Client: I am designing a nanobody against a bacterial acylphosphatase.

The target is: MRRRARISFSSTAARIWPVIRRRVVVQGQVQGVFFRDSVRRMAQQRGVKGWVANRPDAAVEAVFEGEPEAVERLVDFCREGPRGARVDSVDVTDEEPENLTGFDVR

The starting design is: EVQLLESGGGEVQPGGSLRLSCAASGFTISSVEMHWYRQAPGKQREWVSTIQKSGSTYYAESVKGRFTISRDNAKNTLYLQMSSLRAEDTAVYYCARVGDDFPDAKVWGQGTLVTVKP

Computed backbone of the complex, before any changes:
């Protein structure tokens, strides 16, 4: 051990968190309510990479890559939706990371 | 009762440093995601920095490399160490607990004013 550590120090502070990837498909009245802008802003604030898009079938689809806590926060937001949205269902799929850079609105 | 009390603001010269504090009560700051925001006169509130439960930190591009968010769990206190301050950093600074942006925060205080002399 190279340094004196306090026992109450966060047990995971020195670890590298694994990057995870999740795909989310949100059904409901979810387009035209600033869903994509809200997702982009939240991703930028949390270091999450990926993209969000409006689908022709009226769903919103997104891919999130990042630390587990950050990705889970974005998935939880998708379950609530921004003001003006009605979220009827959310489908979440685990995927292998692709080492994405940036966050795109498609 | 959940409360956040910001302090440490003041007047500084360009290039100076300040450390802001945010004392939390009614919850444990290490159990939630915490943020700093700021609002300059006549402007919209602007996100500054995030610290996650895990301890991971993120910064707005405008402050990256100059500001450091941290916490002292024993004191239940969030900090923002600011250095290389510029006139555009003049603002009221707010800490916030969990939210998508500043208006969604459930608890915020009066804020603490930072003035960087022109």
């Amino acid at each position: 051990m190279r340094r004196r550590a306090r026992i109450s120090f966060s047990s995971t502070a020195a670890r590298i968190w694994p990057v995870i990837r999740r795909r989310v498909v949100v059904q409901g009245q979810v387009q035209g309510v600033f869903f994509r802008d809200s997702v982009r802003r939240m991703a930028q604030q949390r270091g999450v990479k990926g993209w969000v898009a409006n689908r022709p079938d009226a769903a919103v689809e997104a891919v999130f890559e990042g630390e587990p806590e950050a990705v889970e926060r974005l998935v939880d937001f998708c379950r609530e939706g921004p003001r003006g949205a009605r979220v009827d269902s959310v489908d979440v799929t685990d995927e292998e990371p692709e080492n994405l850079t940036g966050f795109d609105v498609r | 009762e959940v409360q956040l009390l910001e302090s440490g603001g003041g007047e500084v010269q360009p290039g100076g440093s300040l450390r802001l504090s945010c004392a939390a009560s009614g919850f444990t700051i290490s159990s939630v995601e915490m943020h700093w925001y700021r609002q300059a006169p006549g402007k919209q509130r602007e996100w500054v920095s995030t610290i996650q439960k895990s301890g991971s930190t993120y910064y707005a591009e405008s402050v990256k490399g100059r500001f450091t968010i941290s916490r002292d769990n024993a004191k239940n206190t969030l900090y923002l160490q600011m250095s290389s301050l510029r006139a555009e950093d003049t603002a009221v600074y707010y800490c916030a607990r969990v939210g998508d942006d500043f208006p969604d925060a459930k608890v915020w205080g009066q804020g603490t004013l930072v003035t960087v002399k022109p």

How does it sit?

Consultant: It lies against a mostly helical face. Numbering each chain sequentially, the binder's CDR2 meets target Glu67 and Glu69, its Tyr58 rests on target Arg46 and Gly47, its Glu33 pairs with target Arg46, and its framework Trp47 covers target Gln45. All structures and mutation effects here are computed predictions, not measurements. Each variant is compared with the reference, the best design so far.

Client: Would A105I likely compromise the binder's hold?

Consultant: Yes, the predicted hold weakens. Binder Ala105, in CDR3, has no steady target contact, and with isoleucine the model cannot place the binder reliably. The contacts do not explain why.

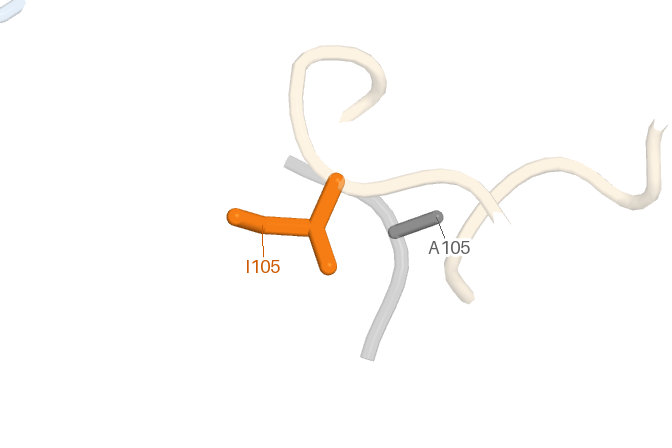
A105I, with the old side chain gray and the new one orange; target residues, blue in other close-ups, are too distant to appear. These views use one predicted model apiece and draw its polar contacts as dashes; the description keeps to bonds found in a majority of the models.

Client: What would you expect Q52H with S56K to do to binding?

Consultant: Probably weaken it. In CDR2, Gln52 lies against target Glu69 and Ala70, and Ser56 hydrogen-bonds to target Glu67. The variant has no dependable pose. Lysine seems a natural partner for glutamate, but fit may matter more than charge here.

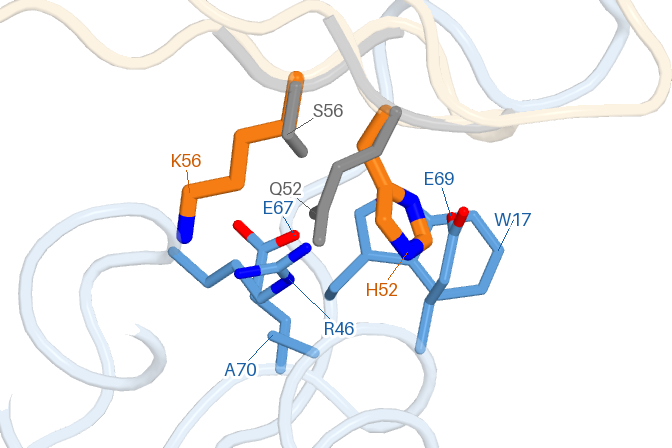
Q52H and S56K, with target Glu67, Glu69 and Ala70.

Client: Does combining S54F, D100G and D101N reduce affinity?

Consultant: Yes, predicted affinity falls. Binder Ser54 touches target Trp17 and hydrogen-bonds to target Glu69, while neither CDR3 aspartate has a steady contact. Phenylalanine lacks serine's hydroxyl, a plausible cost, but the new pose is uncertain and any of the three could be responsible.

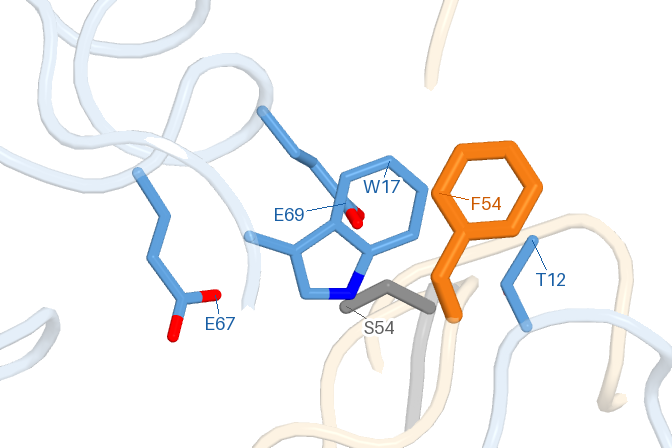
S54F, with target Trp17, Glu67 and Glu69.

Client: Is E33R harmful or helpful?

Consultant: Harmful, the prediction suggests. Glu33, in CDR1, forms a salt bridge with target Arg46 but also sits near the like-charged target Glu69. With arginine, no clear binding arrangement emerges. The bridge is probably worth more than relief from that repulsion.

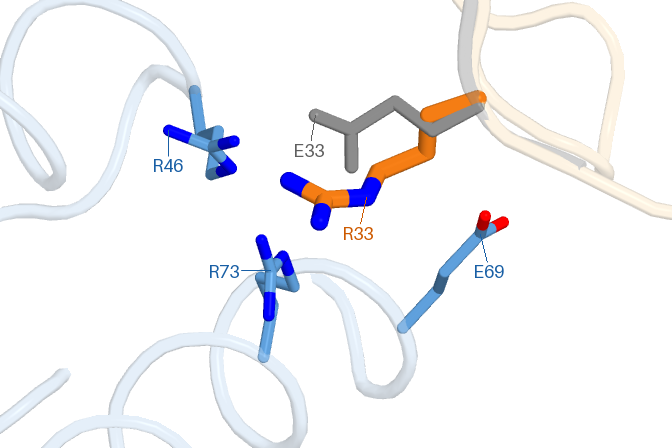
E33R, with target Arg46, Glu69 and Arg73.

Client: I only have budget for variants that improve binding. Does K53L with S54K and Y58W qualify?

Consultant: It doesn't; predicted binding goes down. Binder Lys53 and Ser54 both hold target Glu69, and binder Tyr58 lies over target Arg46 and Gly47. Larger side chains at 54 and 58 may crowd this surface, though there is no reliable pose to confirm it.

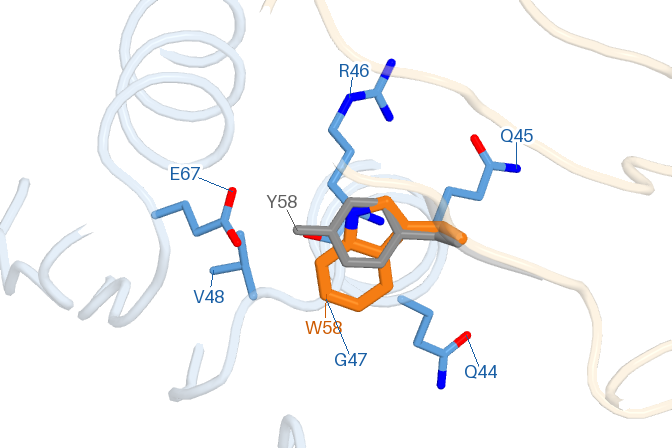
Y58W, with target Arg46, Gly47 and Glu67.

Client: Classify binding after Q52E with G99D as increased, decreased or unchanged.

Consultant: Decreased, as modelled. Binder Gln52 lies against target Glu69, and Gly99 in CDR3 grazes target Arg73. The variant's placement is unresolved. Glutamate at 52 may repel Glu69, and replacing glycine may restrict the loop.

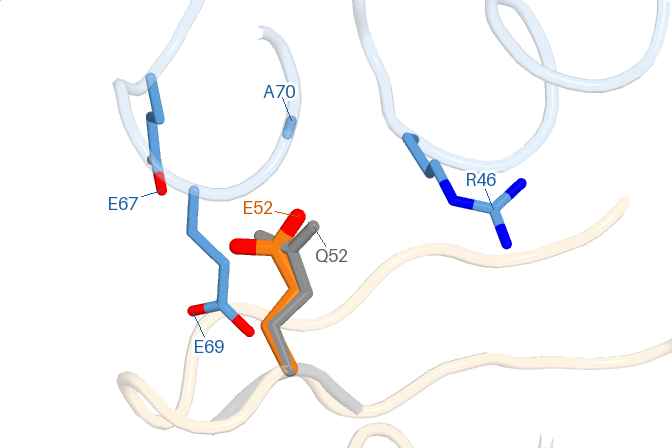
Q52E, with target Glu67, Glu69 and Ala70.

Client: Would E33W, S54E and Y58I together loosen the hold?

Consultant: Yes, it is expected to loosen. The binder gives up the charge that pairs with target Arg46, puts an acid beside target Glu69, and loses the ring lying over target Gly47. Each could hurt, and no trustworthy pose remains to inspect.

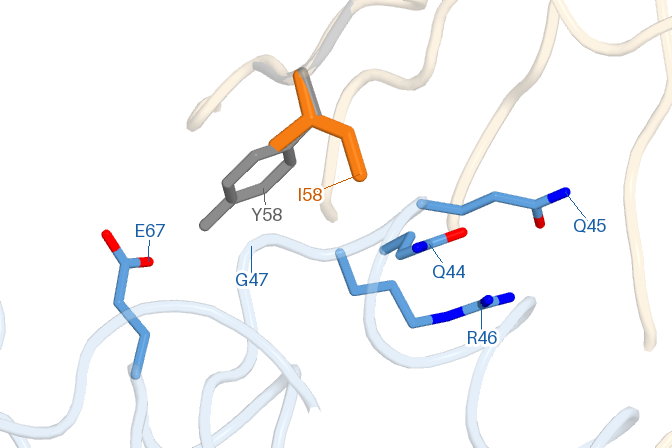
Y58I, with target Gln45, Arg46 and Gly47.

Client: What should Q52E, S56D and V98E do to binding strength, if anything?

Consultant: Probably weaken it. Binder Val98 only brushes target Arg73, while binder Gln52 and Ser56 contact target Glu69 and Glu67, respectively. The model settles on no convincing pose. Repulsion between the new CDR2 acids and those glutamates is a reasonable inference.

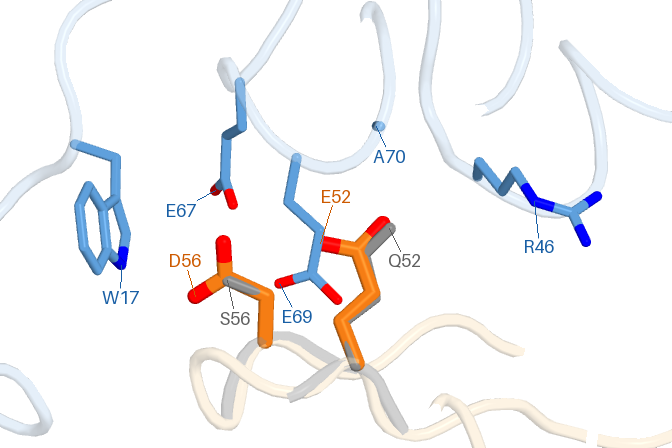
Q52E and S56D, with target Glu67, Glu69 and Ala70.

Client: Does Q52K with S54N reduce affinity?

Consultant: Yes, computed affinity drops. Both original binder residues contact target Glu69, and the replacements cannot be placed with confidence. Variants with either charge at 52 fare poorly, suggesting that shape matters, although each carries other mutations.

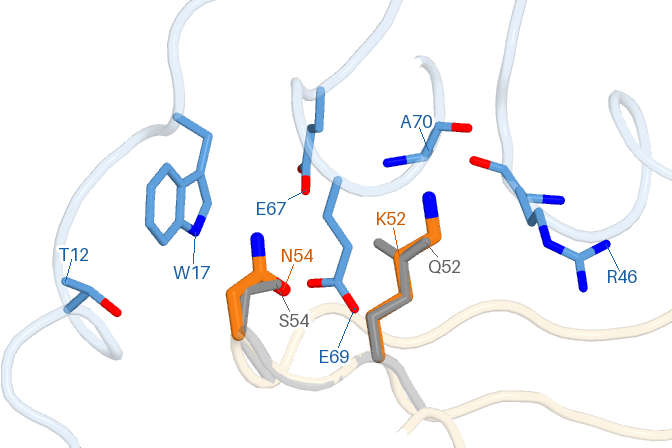
Q52K and S54N, with target Trp17, Glu69 and Ala70.

Client: Is K106D harmful or helpful?

Consultant: Helpful, by prediction, so it replaces the starting design as the reference. Neither lysine nor aspartate at this CDR3 position contacts the target steadily, so direct contacts offer no explanation. A more negative loop might suit the target's arginines from a distance.

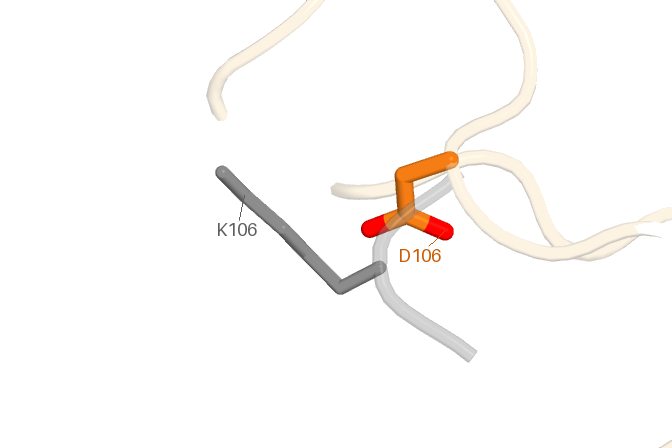
K106D, with no target residue near enough to draw.

Client: Does H35F with F102D earn a place in my budget?

Consultant: It does; predicted binding goes up, and both mutations enter the reference. Before and after, position 35 in CDR1 only skims target Gln45 and Arg46, and position 102 in CDR3 skims target Arg73. Elsewhere, binder Tyr37 gains a hydrogen bond to Gln45, and binder Pro103 a backbone hydrogen bond to Arg46. The benefit may be indirect, and neither mutation can be credited alone.

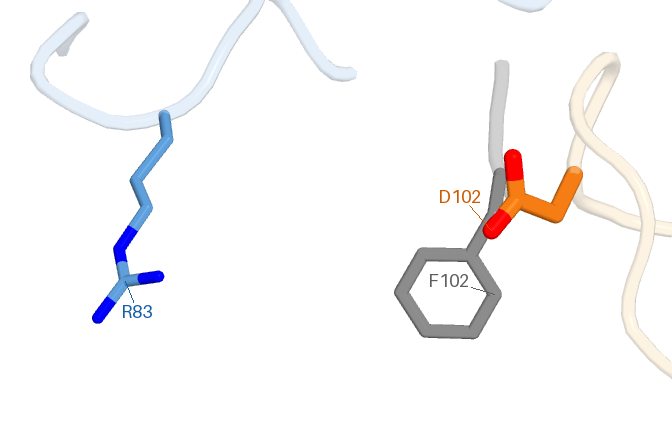
F102D, with target Arg83.

Client: How would you classify binding with Q52H, Y58E and V98L?

Consultant: Greatly decreased, in the prediction. In the reference, binder Gln52 rests on target Glu69, binder Tyr58 covers target Arg46 and Gly47, and binder Val98 makes only glancing contact. The variant has no credible pose. Trading an aromatic ring for an acid near target Glu67 may contribute.

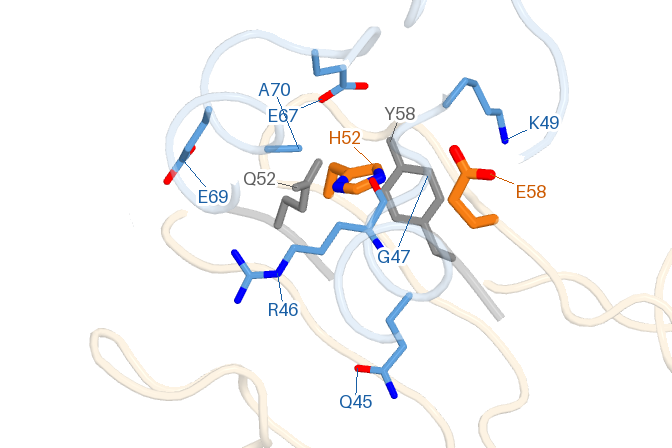
Y58E and Q52H, with target Arg46, Gly47, Glu67 and Glu69.

Client: Would S56R with P103A likely compromise the hold?

Consultant: Yes, the modelled hold is far weaker. Binder Arg56 replaces serine's hydrogen bond to target Glu67 with a salt bridge, but binder Lys53 and Ser54 lose contacts with target Glu69. Binder Ala103 still touches target Met42 and Phe77, yet lacks proline's backbone bond to target Arg46. The new bridge and gains at binder 35 and 102 apparently cannot offset these losses.

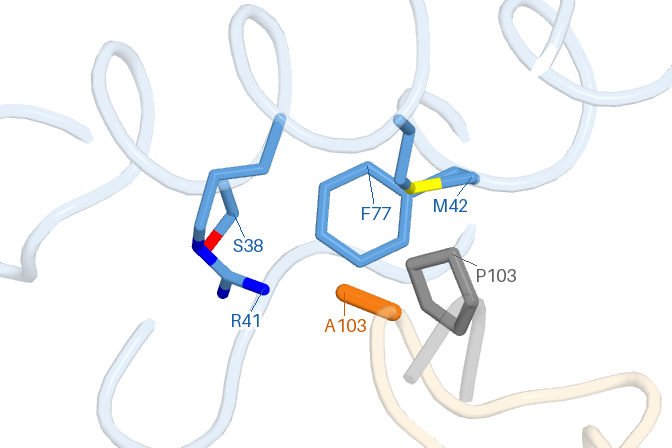
P103A, with target Met42 and Phe77.

Client: What do you expect from E33D with T50S?

Consultant: Probably much weaker binding. In this reference, binder Glu33 bridges target Arg46 and Arg73, and binder Thr50 hydrogen-bonds to the backbone of target Gln45. Both swaps are conservative, yet the pose becomes uncertain. Aspartate may fall short of the arginines, and serine lacks a methyl group that could help orient its hydroxyl.

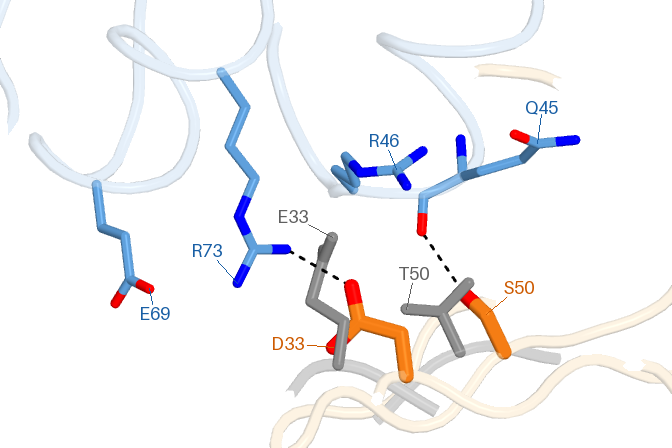
E33D and T50S, with target Gln45, Arg46 and Arg73.

Client: Do V32Y, D102F and A105I together reduce affinity?

Consultant: No, they raise predicted affinity, and all three join the reference. Where binder Asp102 hardly reaches target Arg73, the restored phenylalanine nestles against target Met42, Arg73, Asp76, Phe77 and Glu80. Binder Asp104 gains a salt bridge with target Arg46, while binder Glu33 loses its bridge to Arg73.

Binder positions 32 and 105 make no steady contact before or after, but may influence loop shape. Context seems important: in the starting design, Phe102 hardly touches the target and A105I alone is unfavorable.

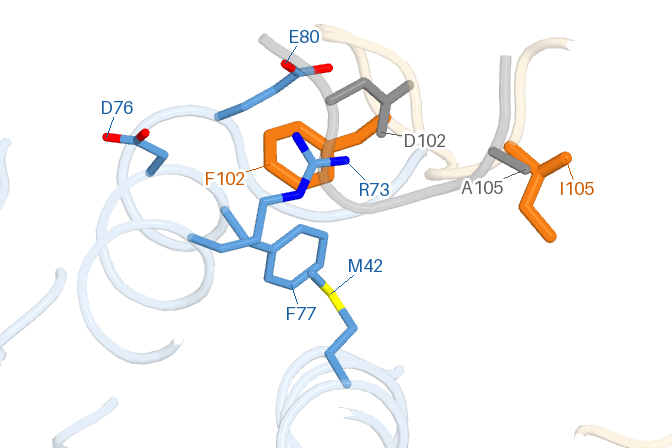
D102F and A105I, with target Met42, Arg73, Asp76, Phe77 and Glu80.

Client: Is D104T harmful or helpful?

Consultant: Very harmful, according to the model. Binder Asp104 forms salt bridges with target Arg46 and Arg73, whereas neutral threonine makes no lasting contact. Binder Phe102 also slips off target Met42 and Arg73. The aspartate probably both pairs with the charges and positions the loop.

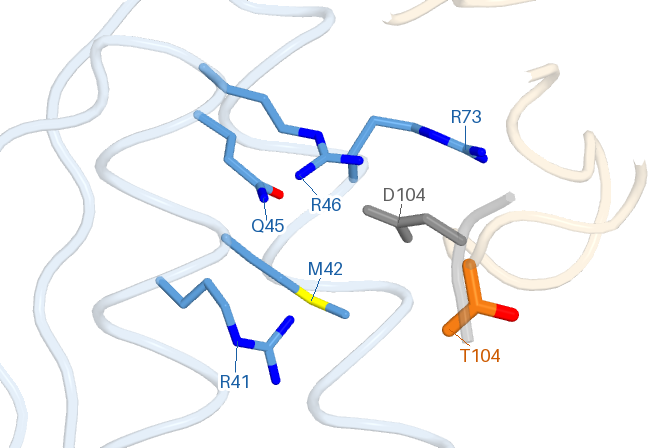
D104T, with target Met42, Arg46 and Arg73.

Client: With my budget limited to improvements, does F102H qualify?

Consultant: It doesn't; predicted binding goes down. Binder His102 hydrogen-bonds to target Glu80 and rests against it, but gives up phenylalanine's other contacts, and binder Asp104 loses its salt bridges. The smaller, more polar ring seems less suited to the hydrophobic surface of target Met42 and Phe77.

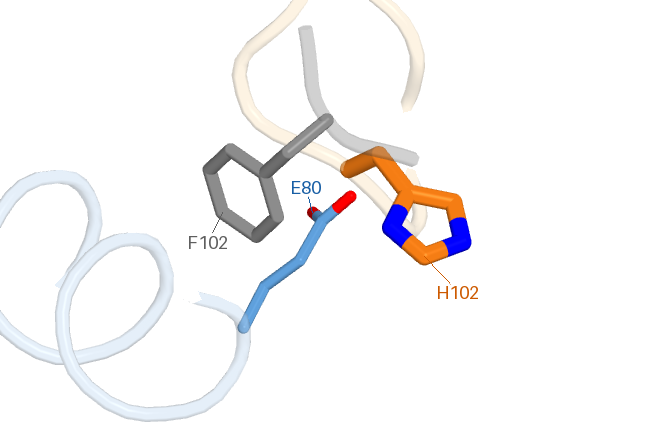
F102H, with target Glu80.

Client: Which design ranks highest overall?

Consultant: The one carrying V32Y, H35F, A105I and K106D, with Phe102 as at the start. It is predicted to bind far better than the starting design, with a confidently modelled interface.

Its sequence is: EVQLLESGGGEVQPGGSLRLSCAASGFTISSYEMFWYRQAPGKQREWVSTIQKSGSTYYAESVKGRFTISRDNAKNTLYLQMSSLRAEDTAVYYCARVGDDFPDIDVWGQGTLVTVKP

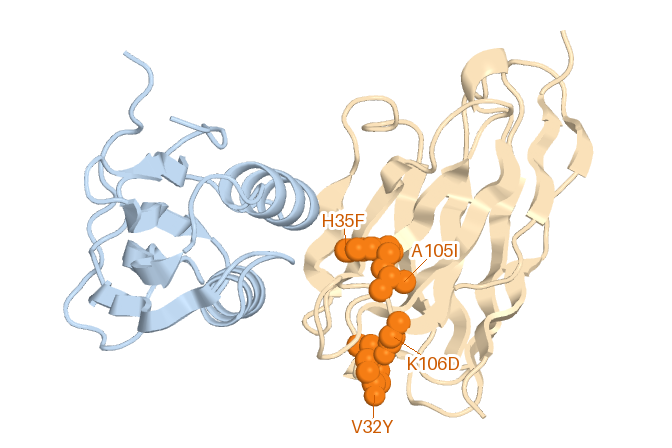
The final complex, with the target pale blue, the binder pale orange and side chains that differ from the start as orange spheres.

Client: So what does this target want from a binder?

Consultant: The predictions favor acidic side chains facing target Arg46 and Arg73, supplied by binder Glu33 and Asp104, and a hydrophobic ring at binder 102 lying on target Met42 and Phe77. Single mutations support all three positions, as well as aspartate over lysine at binder 106, outside the contact surface.

On less direct evidence, they favor keeping CDR2 intact: neutral Gln52, Lys53 with its backbone bond, and small Ser54 and Ser56 against target Glu67 and Glu69, with aromatic Tyr58 over target Arg46 and Gly47. The binder's aromatic Phe35, Tyr37 and Trp47, together with the hydroxyl of Thr50, surround target Gln45.

They disfavor reversing the binder's charge at 33, removing it at 104, or putting histidine at 102. Variants that add bulk or charge to CDR2 are also predicted to bind less well, even when the new charge complements the target's.